Antibody Fv variants against the Legionella pneumophila ATP synthase epsilon chain

The target is the ATP synthase epsilon chain of Legionella pneumophila: MSITTHLDIVSAEHEIFSGVVELVVATGELGEIGITPGHAPLLTVLRPGEVRITLQGGTQDIYYVQGGMLEVQPHCVTILADVAERAEHLDEAAALAAKAKAEAAIASKGGDIDYSVAAAELARAVAQIRAIQKTRKKMK

The starting Fv has heavy (HC) and light (LC) chains, each numbered sequentially: VH: EVQLVESGAEVKKPGSSVKVSCKASGYSFRESAIHWVRQAPGQGLEWMGGIVPVIGFPYYAQKFQGRVTITADESTSTAYMELSSLRSEDTAVYYCARTTYTDGLLDIVWGQGTTVTVSS VL: QSALTQPASVSGSLGQSVTISCTGTSSNIGGGYSVSWYQQHPGKAPNLMIYENTRPSGVSNRFSGSKSGNTASLTISGLQAEDEADYYCSSSYKIRSWVFGGGTKLTVL

This is the structural model for those sequences.
Amino acid sequence: MSITTHLDIVSAEHEIFSGVVELVVATGELGEIGITPGHAPLLTVLRPGEVRITLQGGTQDIYYVQGGMLEVQPHCVTILADVAERAEHLDEAAALAAKAKAEAAIASKGGDIDYSVAAAELARAVAQIRAIQKTRKKMK
Amino acid sequence: EVQLVESGAEVKKPGSSVKVSCKASGYSFRESAIHWVRQAPGQGLEWMGGIVPVIGFPYYAQKFQGRVTITADESTSTAYMELSSLRSEDTAVYYCARTTYTDGLLDIVWGQGTTVTVSS
Amino acid sequence: QSALTQPASVSGSLGQSVTISCTGTSSNIGGGYSVSWYQQHPGKAPNLMIYENTRPSGVSNRFSGSKSGNTASLTISGLQAEDEADYYCSSSYKIRSWVFGGGTKLTVL
Repeated sequence: MSITTHLDIVSAEHEIFSGVVELVVATGELGEIGITPGHAPLLTVLRPGEVRITLQGGTQDIYYVQGGMLEVQPHCVTILADVAERAEHLDEAAALAAKAKAEAAIASKGGDIDYSVAAAELARAVAQIRAIQKTRKKMK
Repeated sequence: EVQLVESGAEVKKPGSSVKVSCKASGYSFRESAIHWVRQAPGQGLEWMGGIVPVIGFPYYAQKFQGRVTITADESTSTAYMELSSLRSEDTAVYYCARTTYTDGLLDIVWGQGTTVTVSS
Repeated sequence: QSALTQPASVSGSLGQSVTISCTGTSSNIGGGYSVSWYQQHPGKAPNLMIYENTRPSGVSNRFSGSKSGNTASLTISGLQAEDEADYYCSSSYKIRSWVFGGGTKLTVL
């Protein structure tokens, strides 16, 4: 019996990761979802957030996905996202600036469309900052 | 009662475009995959591409890249497939299909098929 | 164009068993990607018969699926007249990739 499963993390145009993993933890709508080898097939929505993977041998890598879908098949897991990248490549200063901009937009406007866009931007910025912070802890 | 109802048959001239609709009911449209599969007369099944509505971007089979556009409208629970620069070889039945997983099993429902005939 | 190879036709007598093969490569079936089998009667949409080795609700236990190496197999036991149809394997349903075999016409003698 295999103790690994195959994972692809892909965006519309690019493959960000492809390889065998022991565990995938992603951000679902109701909380974190952990996928181990042999997990039952499913298709579910992901919110913006980190994807933590445990490589064979126990090393962890952290990715950021800007929402998407998680598909689990018997021997393959796919994360499909509009934007995905390694957390270590995120720019913390840019994420903090985006957070501040979204907070200001929420505070200054009452329109439903503007609020929805600003709330989504805030959620993405907070998720990026969290992923960056987790990457720093792993490096220490 | 998951149902997929496709638009009616079409007769088209070479060089034109066709847009087939697939209206879904009985499930959460935004979170399941919709695929388009065609079948030329006497031929096998051929996957063209698909979309998950909430993601908003489609994936295409390489053969159709550049000629096919797949979209989804959540407000009407309707998916669309548009094929441009039509040729006689594009004469086929075009199916939409919804896939997800229910209790760990593949769960698929097919539309009834739309016949598109391309002739001079 | 088909990445999956099926025989063009197979036949069997009423009550017998037949097996339809679907041969891929190490990049699909041999790589552990899932396999599905579909039955299609003339003029009808395809119908899922087997996902990996599991039958959907409503599919007769006469249908079974297996996989070894680069080859998947659909076995139909106790052949009945209504089993006469076209059968397609598909490899690795993913949101962004789905391929079908060329199809096999089953004739019941």

All structures here are computed, so every effect on binding is a prediction rather than a measurement.

The first round evaluates LC G32Y, and the variant is predicted to bind about as tightly as the start. In CDR-L1, glycine only grazes target His75, whereas tyrosine rests against His6 and His75. Nearby hydrogen bonds also form, but LC Tyr33 loses target Cys76. The start remains the running best.

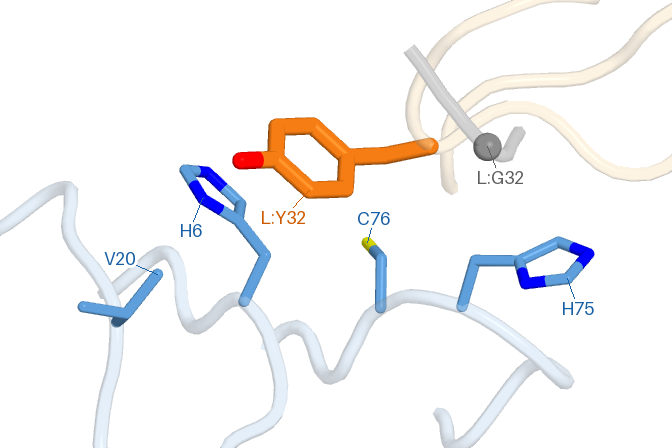
LC G32Y, with the old residue gray, the new one orange, and target His6, Val20, His75 and Cys76 blue. Each close-up shows one of several predicted models, with close polar atoms joined by dashes; only those that persist from model to model count as bonds in the text.

For HC D103G + LC T54N, predicted binding moves in neither direction. These CDR-H3 and CDR-L2 positions have no lasting contact with the target before or after, which probably explains the indifference. Neither change is kept.

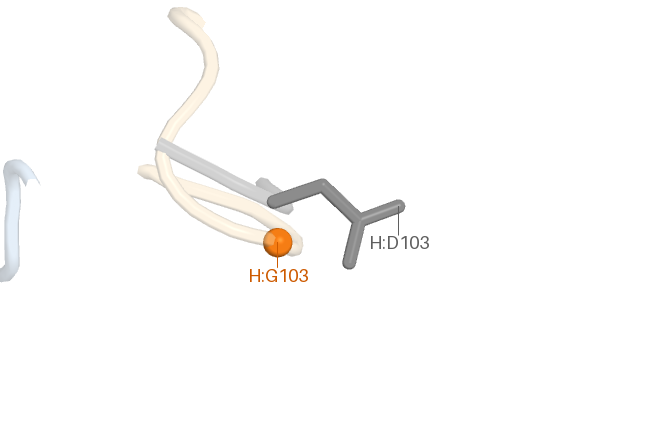
HC D103G, with no target residue near enough to draw.

Under LC Y93K, modelled binding is essentially unaffected. The CDR-L3 tyrosine makes a backbone hydrogen bond to target Gln73, while lysine merely brushes Asp8. That bond appears dispensable, but with no gain the tyrosine stays.

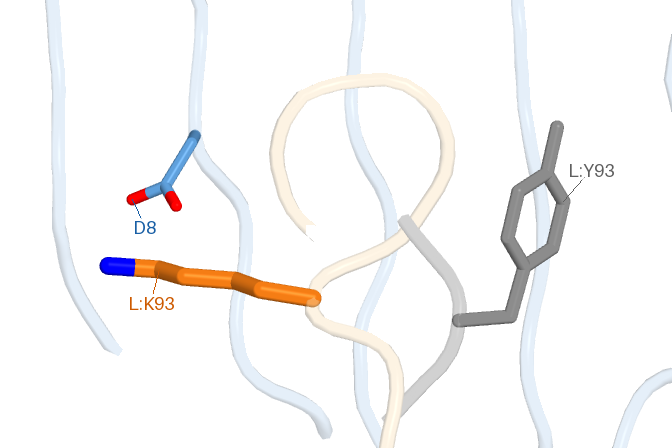
LC Y93K near target Asp8, with the old binder overlaid on the new pose.

With HC T100L, the binder is expected to bind far less avidly. This CDR-H3 threonine lightly touches target Leu43, and the leucine variant cannot be placed reliably on the target. A larger side chain may crowd the interface or distort the loop, so threonine stays.

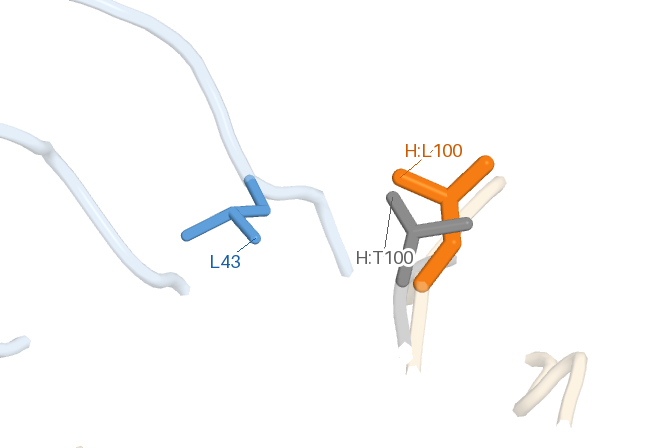
HC T100L near target Leu43, with the variant overlaid on the earlier pose.

Next comes HC I55V + HC Y101R, predicted to be a far looser binder than the running best. HC Ile55 lies against target Gly68 and Met69, while HC Tyr101 covers Pro41, Leu42 and Leu43 and hydrogen-bonds to Glu71. The variant has no dependable pose and is dropped. Arginine plausibly suits that largely nonpolar patch poorly, though the shorter valine could also contribute.

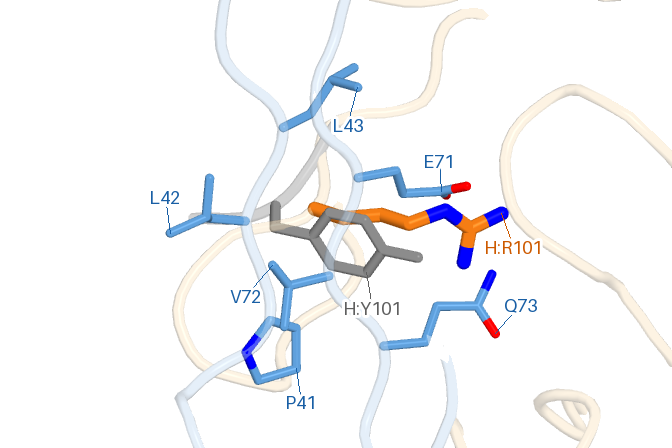
HC Y101R overlaid on the earlier pose, with target Pro41, Leu42, Leu43, Glu71 and Gln73.

For HC F57Y + LC K94T, the direction of predicted binding is upward. In CDR-H2, phenylalanine contacts target Ala12, Leu80, Ala81 and Asp82; tyrosine sits against Ser11 and Ala12 and hydrogen-bonds to the backbone of Val10 and Ala81. In CDR-L3, lysine's salt bridge to target Asp8 gives way to threonine packing against Cys76. HC Tyr101 also gains a hydrogen bond to target Gln73. The new tyrosine hydroxyl may anchor its loop, but neither change is tested alone. Both enter the running best.

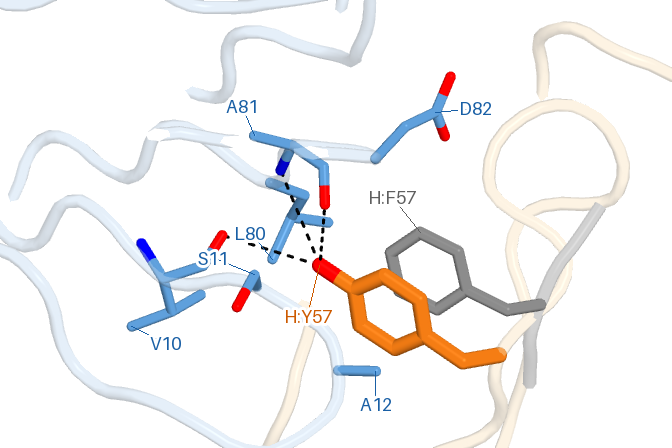
HC F57Y with target Val10, Ser11, Ala12, Leu80, Ala81 and Asp82.

Under HC T100L + LC T94Y, computed binding is far worse. The threonines lie by target Leu43 and Cys76 respectively, and the variant gives no trustworthy pose to compare. HC T100L has already caused such a drop alone, so the effect of the tyrosine remains unknown. Both are discarded.

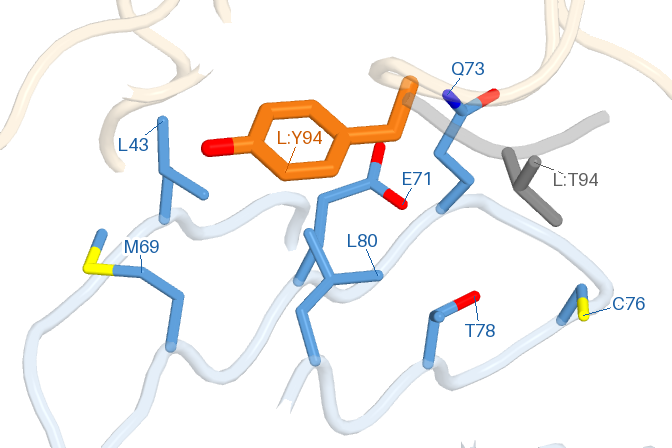
LC T94Y overlaid on the earlier pose, with target residues including Glu71, Gln73, Cys76 and Thr78.

With LC Y93Q, the prediction is that the binder may well bind just as before. Tyrosine's packing against target His6 and Cys76 is exchanged for a backbone hydrogen bond to Gln73. LC Tyr33 picks up the Cys76 contact, perhaps compensating. The running best stands.

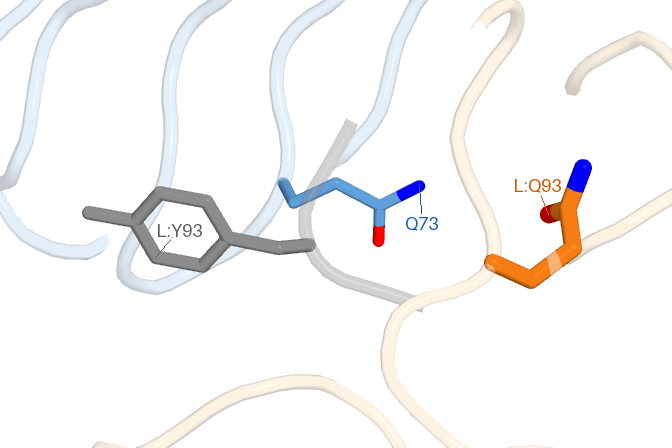
LC Y93Q near target Gln73, with the old binder overlaid on the new pose.

LC G32Y is evaluated again, and the result is a tighter predicted binder than the running best. Where glycine skims target Pro74 and His75, tyrosine lies against His6, His75 and Cys76 and hydrogen-bonds to His6. LC Glu52 gains a hydrogen bond to target His75, as does LC Thr94 to target Glu71. Since this change is neutral in the first round, its benefit seems to depend on one or both changes adopted since. It is carried forward.

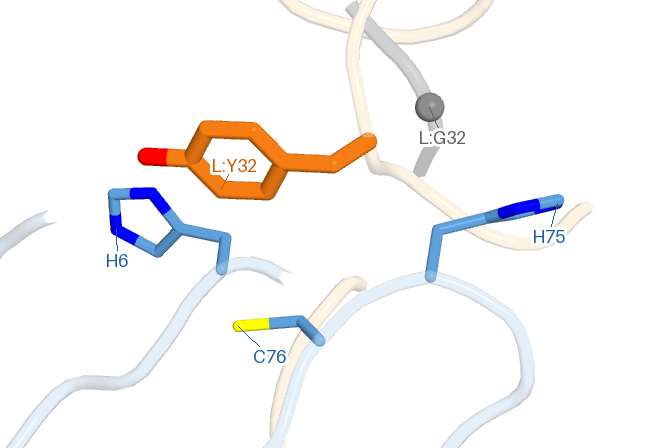
LC G32Y with target His6, His75 and Cys76, the old binder overlaid on the new pose.

For HC Y57M + LC Y32F, predicted binding moves downward. Methionine still touches target Ala12 but loses the hydrogen bonds to the Ala12 and Ala81 backbone. Phenylalanine stays against target His6 and His75, without the His6 hydrogen bond or the Cys76 contact. LC Arg96 also loses its salt bridge to target Asp8. Either missing hydroxyl could matter, and both tyrosines are retained.

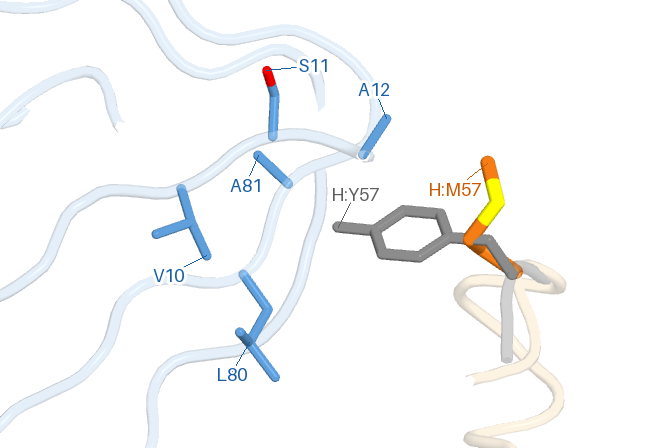
HC Y57M with target Val10, Ser11, Ala12, Leu80 and Ala81.

Under LC T94S, modelled binding is better. Threonine hydrogen-bonds to target Glu71, whereas serine sits against Thr78, and LC Ile95 loses contact with target Leu43. These contacts do not explain the gain, though removing a methyl group might ease the loop's fit. Serine joins the running best.

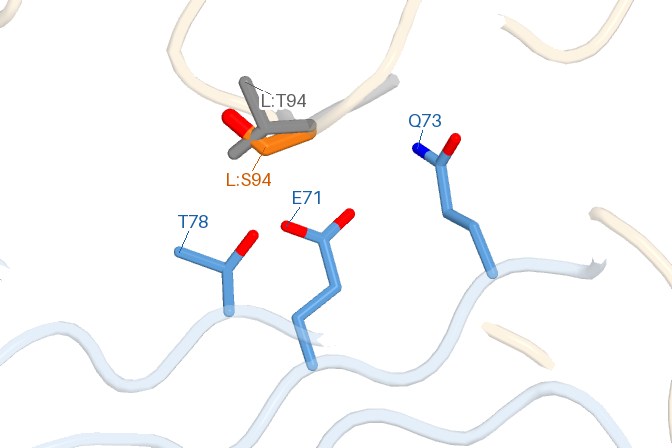
LC T94S with target Glu71, Gln73 and Thr78.

With LC Y93K in this newer background, the binder is expected to hold the target much as before. Lysine preserves tyrosine's contact with target Cys76 and adds a salt bridge to Asp8. The cost of stripping water from the charges may offset their attraction. The change is not kept.

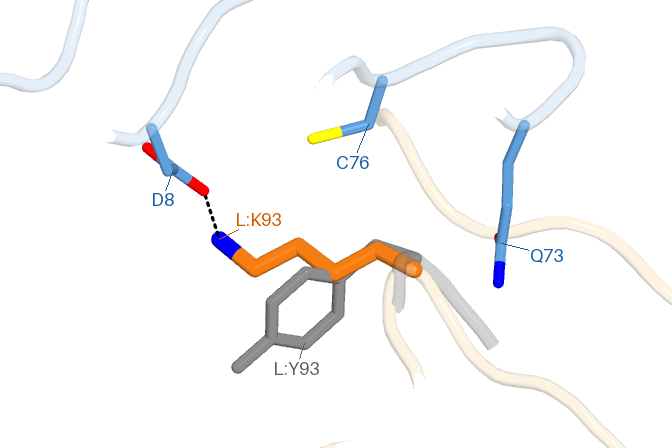
LC Y93K with target Asp8, Gln73 and Cys76.

The next round evaluates HC E31A, predicted to bind about as tightly as the running best. The CDR-H1 glutamate rests on target Val45 but lies near the similarly charged Glu29. Alanine only grazes Leu43, Val45 and Met69, so lost packing may cancel any relief from repulsion. Glutamate stays.

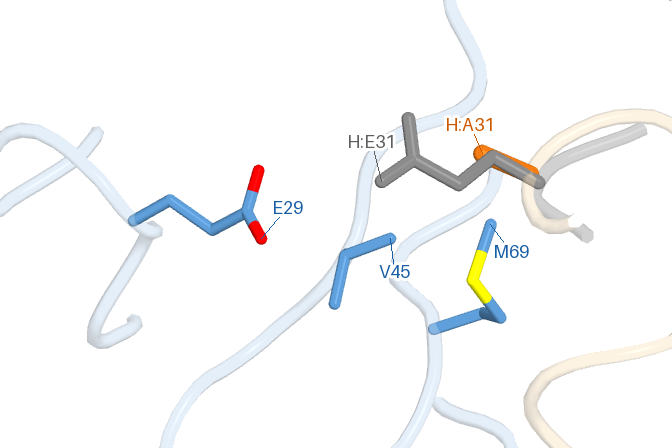
HC E31A with target Glu29, Val45 and Met69.

For HC T99E + LC Y93R, predicted binding shows no clear shift. In CDR-H3, a threonine in faint contact with target Leu43 becomes a glutamate close to the negative Glu71. Arginine keeps tyrosine's contact with target Cys76 and adds a hydrogen bond to His6 and a salt bridge to Asp8. The effects may cancel or may both be small, and neither change is adopted.

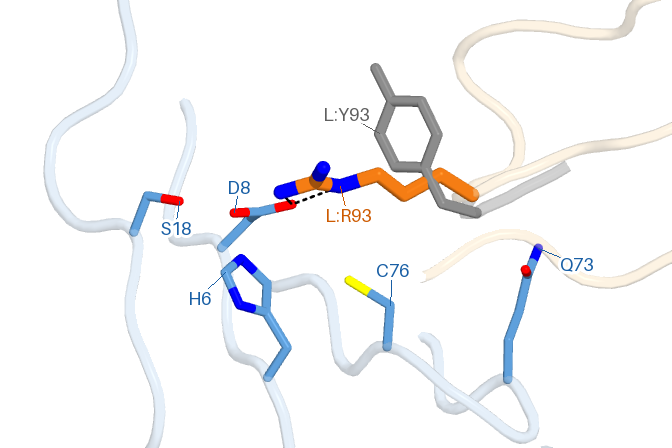
LC Y93R with target His6, Asp8, Ser18, Gln73 and Cys76.

The best design overall carries HC F57Y + LC G32Y + LC K94S, has a confidently modelled interface, and is predicted to bind far better than the start: VH: EVQLVESGAEVKKPGSSVKVSCKASGYSFRESAIHWVRQAPGQGLEWMGGIVPVIGYPYYAQKFQGRVTITADESTSTAYMELSSLRSEDTAVYYCARTTYTDGLLDIVWGQGTTVTVSS VL: QSALTQPASVSGSLGQSVTISCTGTSSNIGGYYSVSWYQQHPGKAPNLMIYENTRPSGVSNRFSGSKSGNTASLTISGLQAEDEADYYCSSSYSIRSWVFGGGTKLTVL

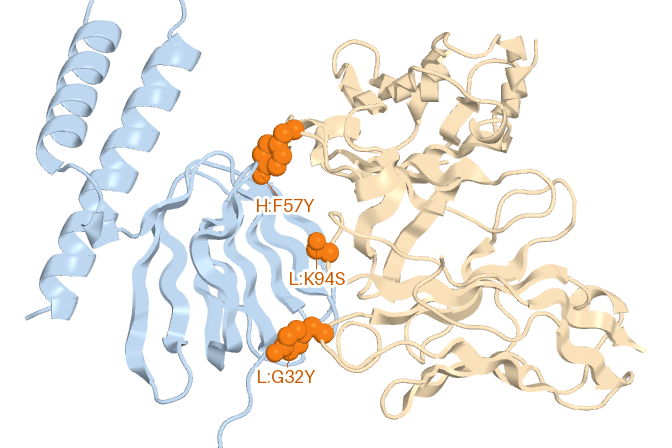
The final complex, with the target pale blue, the binder pale orange and side chains that differ from the start as orange spheres.

The predictions favor a nonpolar core bordered by tyrosines. HC Val52, Val54 and Ile55 cover target Met69, while HC Tyr59, LC Ile95 and LC Arg96 gather at target Leu80, the arginine also pairing with Asp8. HC Tyr101 spans target Pro41 to Leu43 and hydrogen-bonds to Glu71 and Gln73. These roles rest mainly on modelled contacts, since none of these binder residues is changed alone.

The preferred side chains at the changed positions are tyrosine at HC 57, reaching the target backbone at Ala81, a small serine at LC 94, and, in this background, tyrosine at LC 32 against target His6 and His75. LC 93 tolerates tyrosine, glutamine, lysine or arginine, with no evident reward for a salt bridge. The predictions argue most strongly against leucine at HC 100 and the pair HC I55V + HC Y101R, and also against replacing the HC 57 and LC 32 tyrosines together with methionine and phenylalanine.